Mutating a minibinder against a SoxY domain

The binder covered a surface of beta strands and flanking loops on the Ig-like SoxY domain-containing protein from Entotheonella. This surface offered an exposed strand edge and a hydrophobic patch, with positively charged side chains around the rim. The 67-residue minibinder laid its third strand along that edge and its helix across the patch.

Target sequence: MRADSSKPTFTRRQVLVAASGAMLAGILPQGELAHANAFDIQAIIKERIGDKGLQEGRITLKIAPVVENGNTVPISLSVDSPMTPDDHVTAVHVFAEANPLPNVATFHFTPRSGKAQVATRIRLSDSQHVIAVAEMSDGSAYLTKRHVKVTLGGCSQ

Starting binder: GLKLPPFIVKAKPTVDEKGVILIIEQQVFSEEEALEIAEEFREFREEIQREYDPEAKVTVPVILIPQ

A model of the two together, with the target as the first chain:
């Protein structure tokens, strides 16, 4: 069961990859990141969102505290926000601090999104913290953090 | 040798023909996984958008960006 690391099944050139504000950031050389990711999740978050102060509150991350299969871990996110032009979530980033590339997902919202809610599945390489960061339209940012234990076949402890 | 994701899926859930409501960048390990994730997003977002427009239909165009 290896992760599929094959090339894309077709060339990614003729699709209009419209300039979404963050489309090119975050593609990093894979081989060297494994060591850096183990050391400095705070630097990775800072690289993604800048020098914003991180506050608690407003963001909820739901994830099971114990999972047996790290290859497909359901998560849901919600941010307490009216989602109006003047007051909304602009992005939510999800980081798995022990993964080789910790920024496993980013969701870009606008007021047209309505509720700032997402449900998806992520992969966790090992037991770790999963961190969600919400960026708000006024420039503030919020963080929540959950520890997840990943077992394979029933850990004796 | 490490198991690293070969792709970033970029998906743009849209309501009808009118526009993008969400942009998703997510690490995936295969085209099949990207399509499964996109369908789950479509279902969830359609449910959300129908609270605002009961006839909302969401589509999720997907682009795979190799790493």
């Amino acid at each position: 069961m290896r992760a599929d690391s094959s090339k894309p099944t077709f060339t990614r050139r003729q699709v209009l990859v419209a300039a979404s504000g963050a489309m090119l950031a975050g593609i990093l050389p894979q081989g060297e990141l494994a060591h850096a990711n183990a050391f400095d999740i705070q630097a990775i978050i800072k690289e993604r969102i800048g020098d914003k102060g991180l506050q608690e509150g407003r963001i909820t991350l739901k994830i099971a505290p114990v999972v047996e299969n790290g290859n497909t871990v359901p998560i849901s996110l919600s941010v307490d926000s009216p989602m109006t032009p003047d007051d909304h979530v602009t992005a939510v980033h999800v980081f798995a601090e022990a993964n080789p590339l910790p920024n496993v997902a980013t969701f870009h919202f606008t007021p047209r999104s309505g509720k700032a809610q997402v449900a998806t599945r992520i992969r966790l390489s090992d037991s770790q913290h999963v961190i969600a960061v919400a960026e708000m339209s006024d420039g503030s940012a919020y963080l929540t953090k959950r520890h997840v234990k990943v077992t394979l076949g029933g850990c004796s402890q | 040798g490490l198991k690293l994701p070969p792709f970033i899926v970029k998906a743009k859930p849209t309501v009808d023909e009118k526009g993008v409501i969400l942009i998703i960048e997510q690490q995936v390990f295969s085209e099949e996984e990207a399509l499964e994730i996109a369908e789950e997003f479509r279902e969830f977002r359609e449910e959300i958008q129908r609270e605002y427009d009961p006839e909302a239909k969401v589509t999720v165009p997907v682009i795979l960006i190799p790493q």

Nothing was tested at the bench: all structures and all effects on binding were a model's predictions. A script chose the mutations, and each variant was built on the running best and compared with it.

1. K to P at position 10 and I to E at position 24 made the binder bind far worse in the prediction, with no reliable placement on the target. Binder I24 had rested against target F107, while binder K10 had no steady contact. A charge beside an aromatic ring and a proline within a strand could each have been costly, but their effects were not separated.

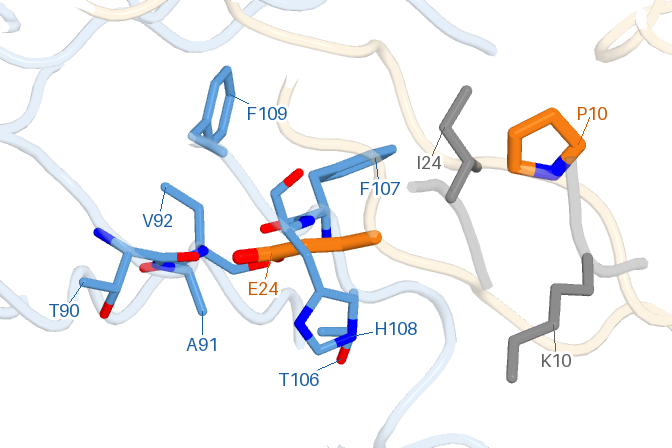
I to E at position 24 and K to P at position 10, overlaid on the earlier pose near target F107, H108 and F109, with old side chains gray, new ones orange and target residues blue. Each close-up shows one of several predicted models, with close polar atoms joined by dashes; the text counts only contacts that most of the models share.

2. Predicted affinity decreased after L to K at position 2 and E to D at position 25. Binder E25 had made a salt bridge with target R48 and a hydrogen bond to target H108. Aspartate, one carbon shorter, kept only the backbone pairing with target T106. Position 2 had no steady contact either way, so lost reach seemed the likelier cause.

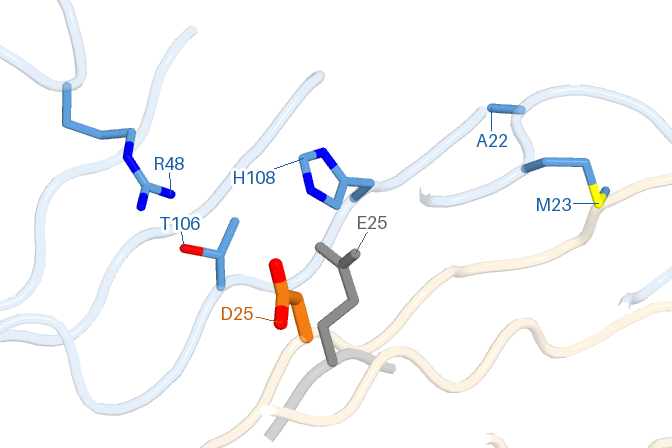
E to D at position 25, with target R48, T106 and H108.

3. E to L at position 25 was very harmful to modelled binding, and the complex became uncertain. Leucine could replace neither of glutamate's side-chain bonds. Together with the aspartate variant, this suggested that the site needed both length and polarity.

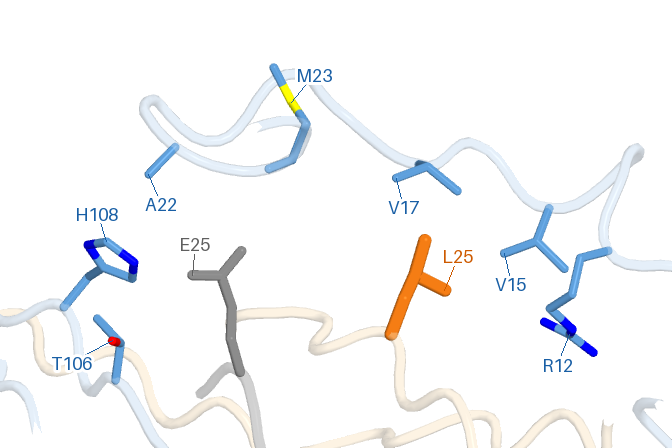
E to L at position 25, overlaid on the earlier pose near target T106 and H108.

4. F to S at position 7 was predicted to leave the binder far inferior to the running best, without a dependable pose. Binder F7, in the first strand, had no steady target contact, so contacts did not explain the loss. Its ring may have supported the binder's own fold.

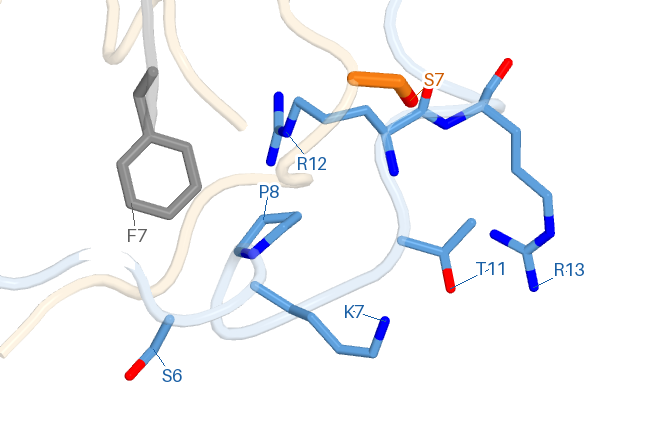
F to S at position 7, overlaid on the earlier pose near target P8, T11 and R12.

5. E to Y at position 40 and I to L at position 65 made computed binding far worse, and no convincing complex emerged. Binder E40, on the helix, had formed a salt bridge with target R121, which neutral tyrosine could not reproduce. Binder I65 had no steady contact, although its mutation may have contributed.

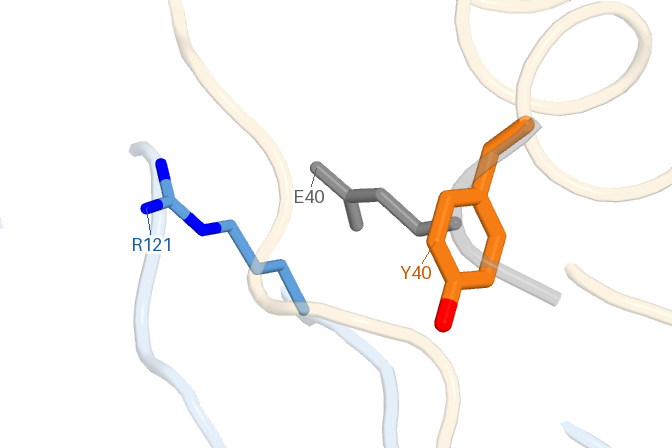
E to Y at position 40, with target R121.

6. Expected affinity fell after L to I at position 64. Neither side chain engaged the target steadily from this fourth-strand site. Elsewhere, binder D16 gained a salt bridge with target R112, while binder F41 lost its packing against target T120. These mixed changes gave no clear explanation.

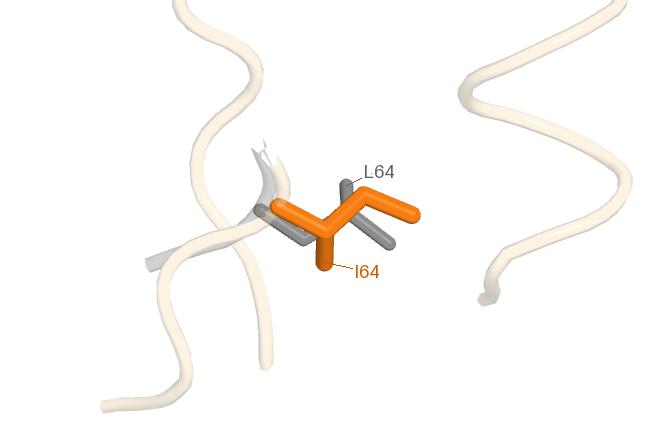
L to I at position 64, with the old binder overlaid on the new pose and no target residue close enough to draw.

7. F to Y at position 41 was beneficial for predicted binding, and this variant became the running best. The ring, projecting from the helix, stayed against target F107 and T120 but left target V118 as the pose shifted. Tyrosine added a hydrogen bond to target T120, a plausible advantage where a hydrophobic patch met a polar residue.

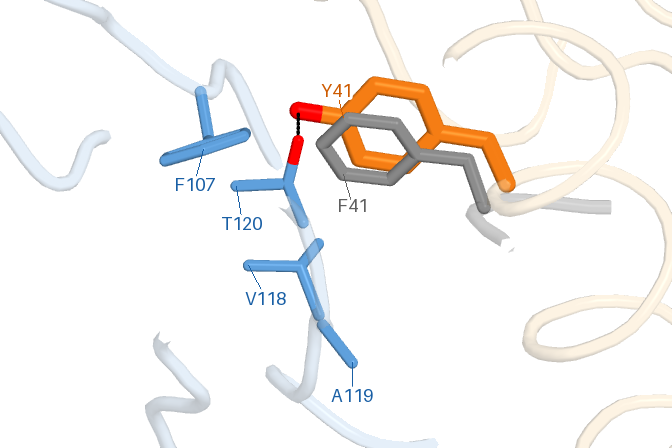
F to Y at position 41, with target F107, V118 and T120.

8. K to P at position 12 and P to E at position 61 made the binder far inferior to the running best in the model. Neither position had a steady contact before or after. The pose moved, and binder L2 and L4 lost hold of target S125 and L101, respectively. Proline, which lacks a backbone amide hydrogen, may have disturbed the first strand.

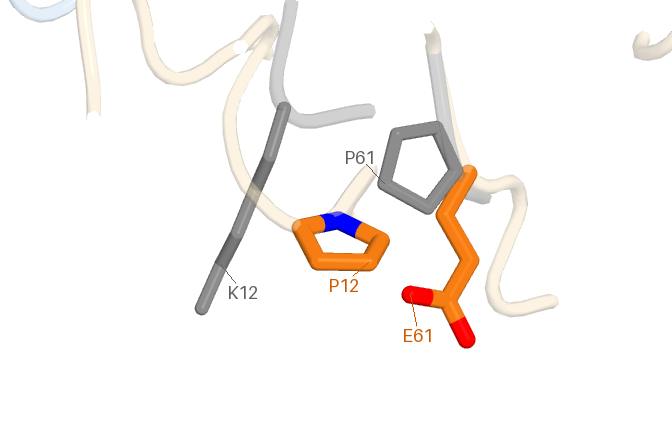
K to P at position 12 and P to E at position 61, with the old binder overlaid on the new pose and no target residue nearby.

9. With F to N at position 44 and I to F at position 63, the binder was predicted to bind about as before, and neither mutation was kept. Binder F44 had lain across target Q117, V118 and A119, which asparagine only grazed. Position 63 made no steady contact. The large ring at position 44 therefore appeared dispensable.

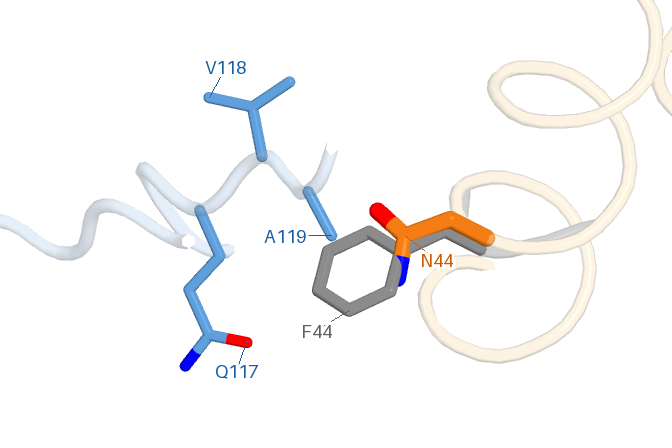
F to N at position 44, with target Q117, V118 and A119.

10. Computed affinity dropped sharply after Q to Y at position 26 and I to L at position 65. Tyrosine retained glutamine's contacts with target A105 and the backbone of target R121, but lost its hydrogen bond to target T120. Binder I21 and L22 also lost contacts with target S113 and F109, as though the bulky ring had displaced the paired strand. Position 65 still had no steady contact, but could not be excluded.

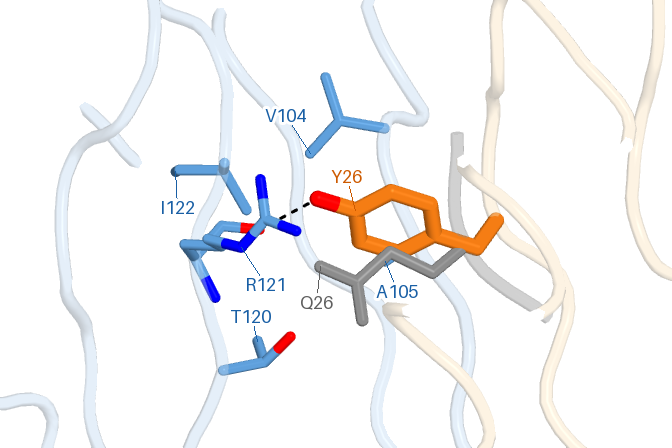
Q to Y at position 26, with target A105, T120 and R121.

11. P to E at position 61 and I to E at position 63 benefited modelled binding, and both joined Y41 in the running best. The pose shifted, but neither fourth-strand glutamate made a steady target contact. Extra negative charge may have suited the target's basic surface, although the contacts did not establish this, and neither mutation could be credited alone.

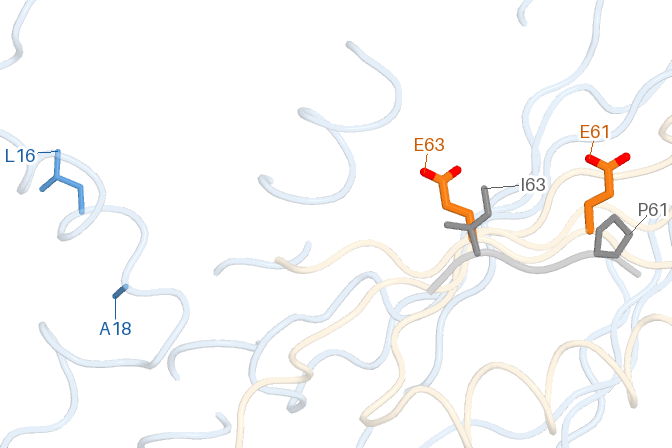
P to E at position 61 and I to E at position 63, with target L16 and A18.

12. K to P at position 12 and I to E at position 65 were predicted to put the binder far below the running best. The new glutamate merely brushed target A18 and A22, and binder P5 lost contact with target L101. Position 12 again made no steady contact, but its proline was shared with variant 8 and so came under suspicion.

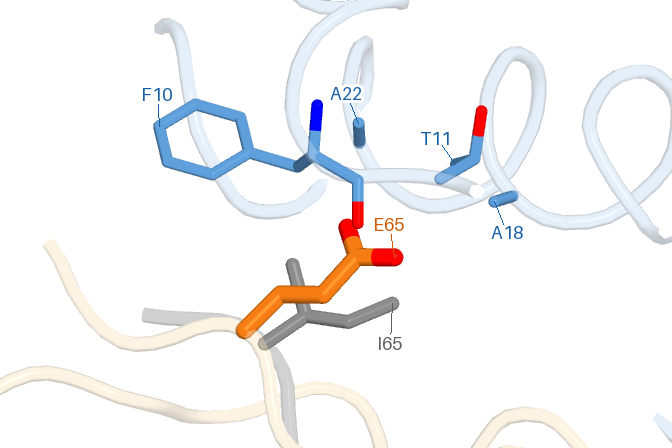
I to E at position 65 near target A18 and A22, with the old binder overlaid on the new pose.

13. K to E at position 18 made little difference to expected binding and was not retained. Both side chains only skimmed target R112, and binder L22 lost contact with target F107. Reversing a charge near arginine can help, but here the approach was probably too glancing.

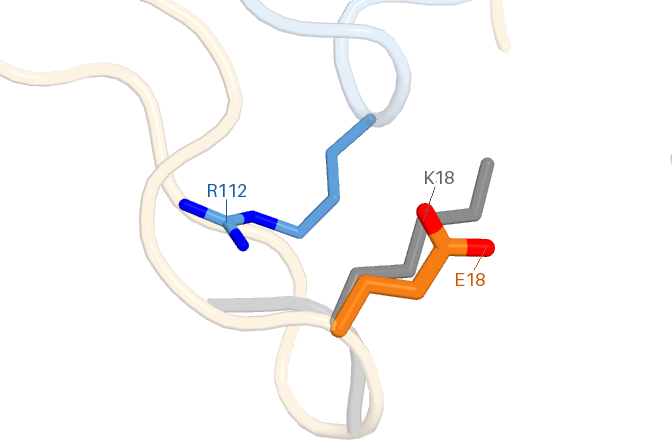
K to E at position 18, with target R112.

14. Predicted affinity was roughly maintained after F to Q at position 44, so the running best stood. Glutamine lost the packing against target Q117 but stayed against target V118 and A119, hydrogen bonding to the latter's backbone. As in variant 9, a polar amide seemed an adequate substitute for the ring.

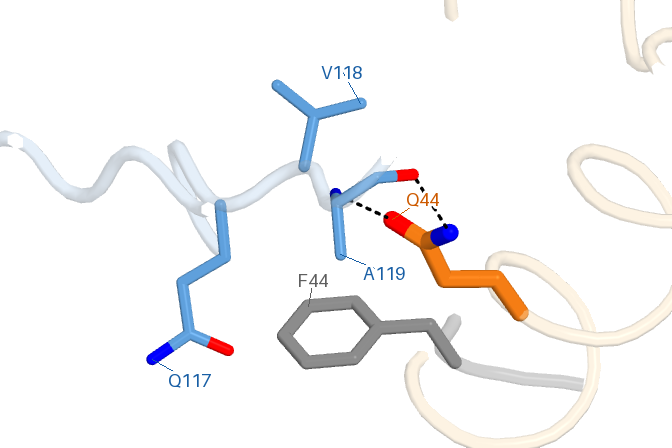
F to Q at position 44, with target Q117, V118 and A119.

15. K to P at position 12, on its own, was very harmful to computed binding. Neither residue contacted the target steadily, though binder Y41 lost a contact with target V118 that it had regained in the running best. This proline was thus enough to account for variants 8 and 12, presumably by distorting the binder's first strand.

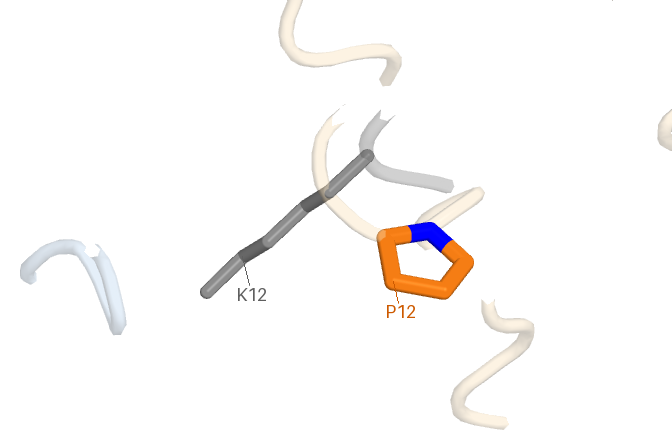
K to P at position 12, with the old binder overlaid on the new pose and no target residue in range.

16. V to L at position 20 and Y to H at position 41 left predicted binding on par with the running best, and neither was adopted. Leucine preserved the backbone hydrogen bond to target R112. Histidine lost target V118 but, being a polar ring like tyrosine, still nestled against target F107 and T120 and hydrogen bonded to the latter.

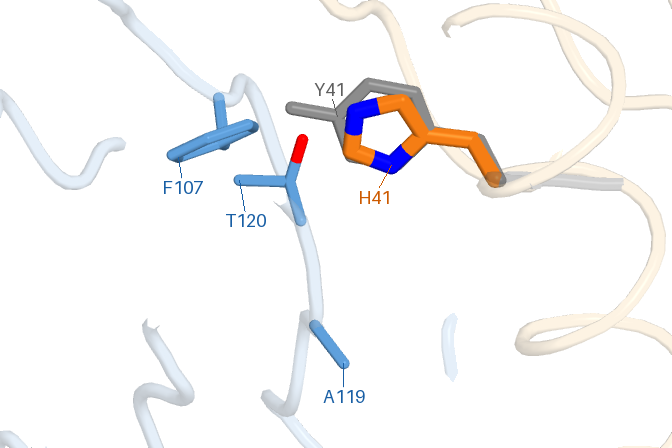
Y to H at position 41 near target F107 and T120, with the old binder overlaid on the new pose.

17. Y to F at position 41 left the binder binding much the same in the model, and tyrosine stayed. Phenylalanine kept the packing against target F107, V118 and T120 without the hydrogen bond. This reversal tempered the lesson of variant 7: in the later background, the hydroxyl offered no clear advantage.

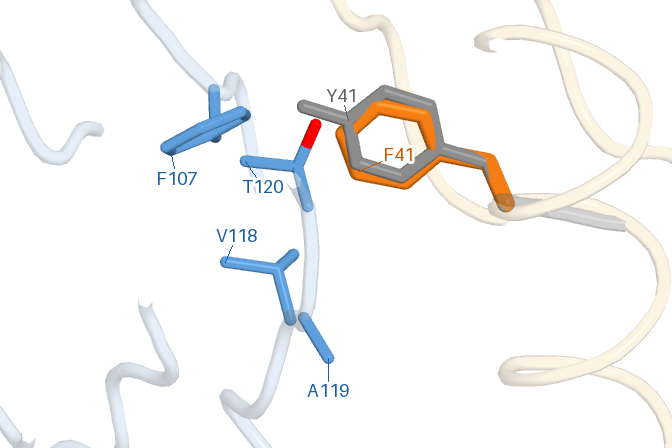
Y to F at position 41 near target F107, V118 and T120, with the old binder overlaid on the new pose.

The overall best was variant 11, carrying F to Y at position 41, P to E at position 61 and I to E at position 63. It was predicted to bind far better than the starting design, with a confidently modelled interface.

Final binder: GLKLPPFIVKAKPTVDEKGVILIIEQQVFSEEEALEIAEEYREFREEIQREYDPEAKVTVEVELIPQ

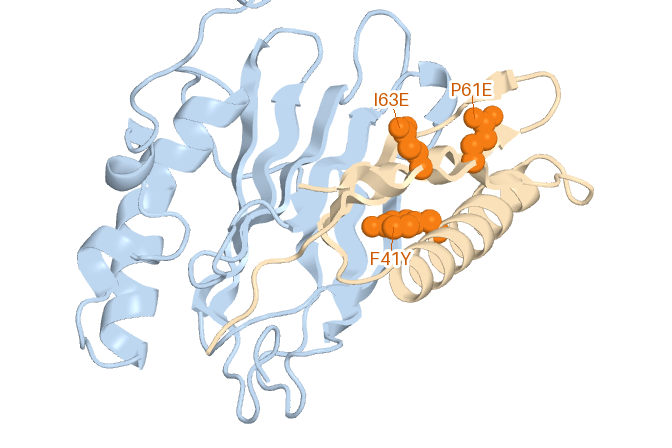
The final complex, with the target pale blue, the binder pale orange and the side chains changed from the start as orange spheres.

The predictions favored a binder whose positions 23, 25 and 27 paired through the backbone with target H108, T106 and V104. Along this strand, they pointed to a hydrophobic residue at 24 against target F107, glutamate at 25 reaching target H108, and glutamine rather than a bulky ring at 26. Of these, only position 25 was mutated alone, and its salt bridge with target R48 was absent from the final complex.

On the binder's helix, the predictions favored a ring at 41 over target F107 and T120, and tolerated polar amides at 44. Binder glutamates met the basic rim: E33 at target R123, E36 and E40 at target R121, and E51 at target K115. Glutamates at 61 and 63 were favored as a pair, despite making no steady contact. The changes to avoid were a shorter or nonpolar side chain at 25 and several that lay outside the contact surface: proline in the first strand, serine at 7 and isoleucine at 64.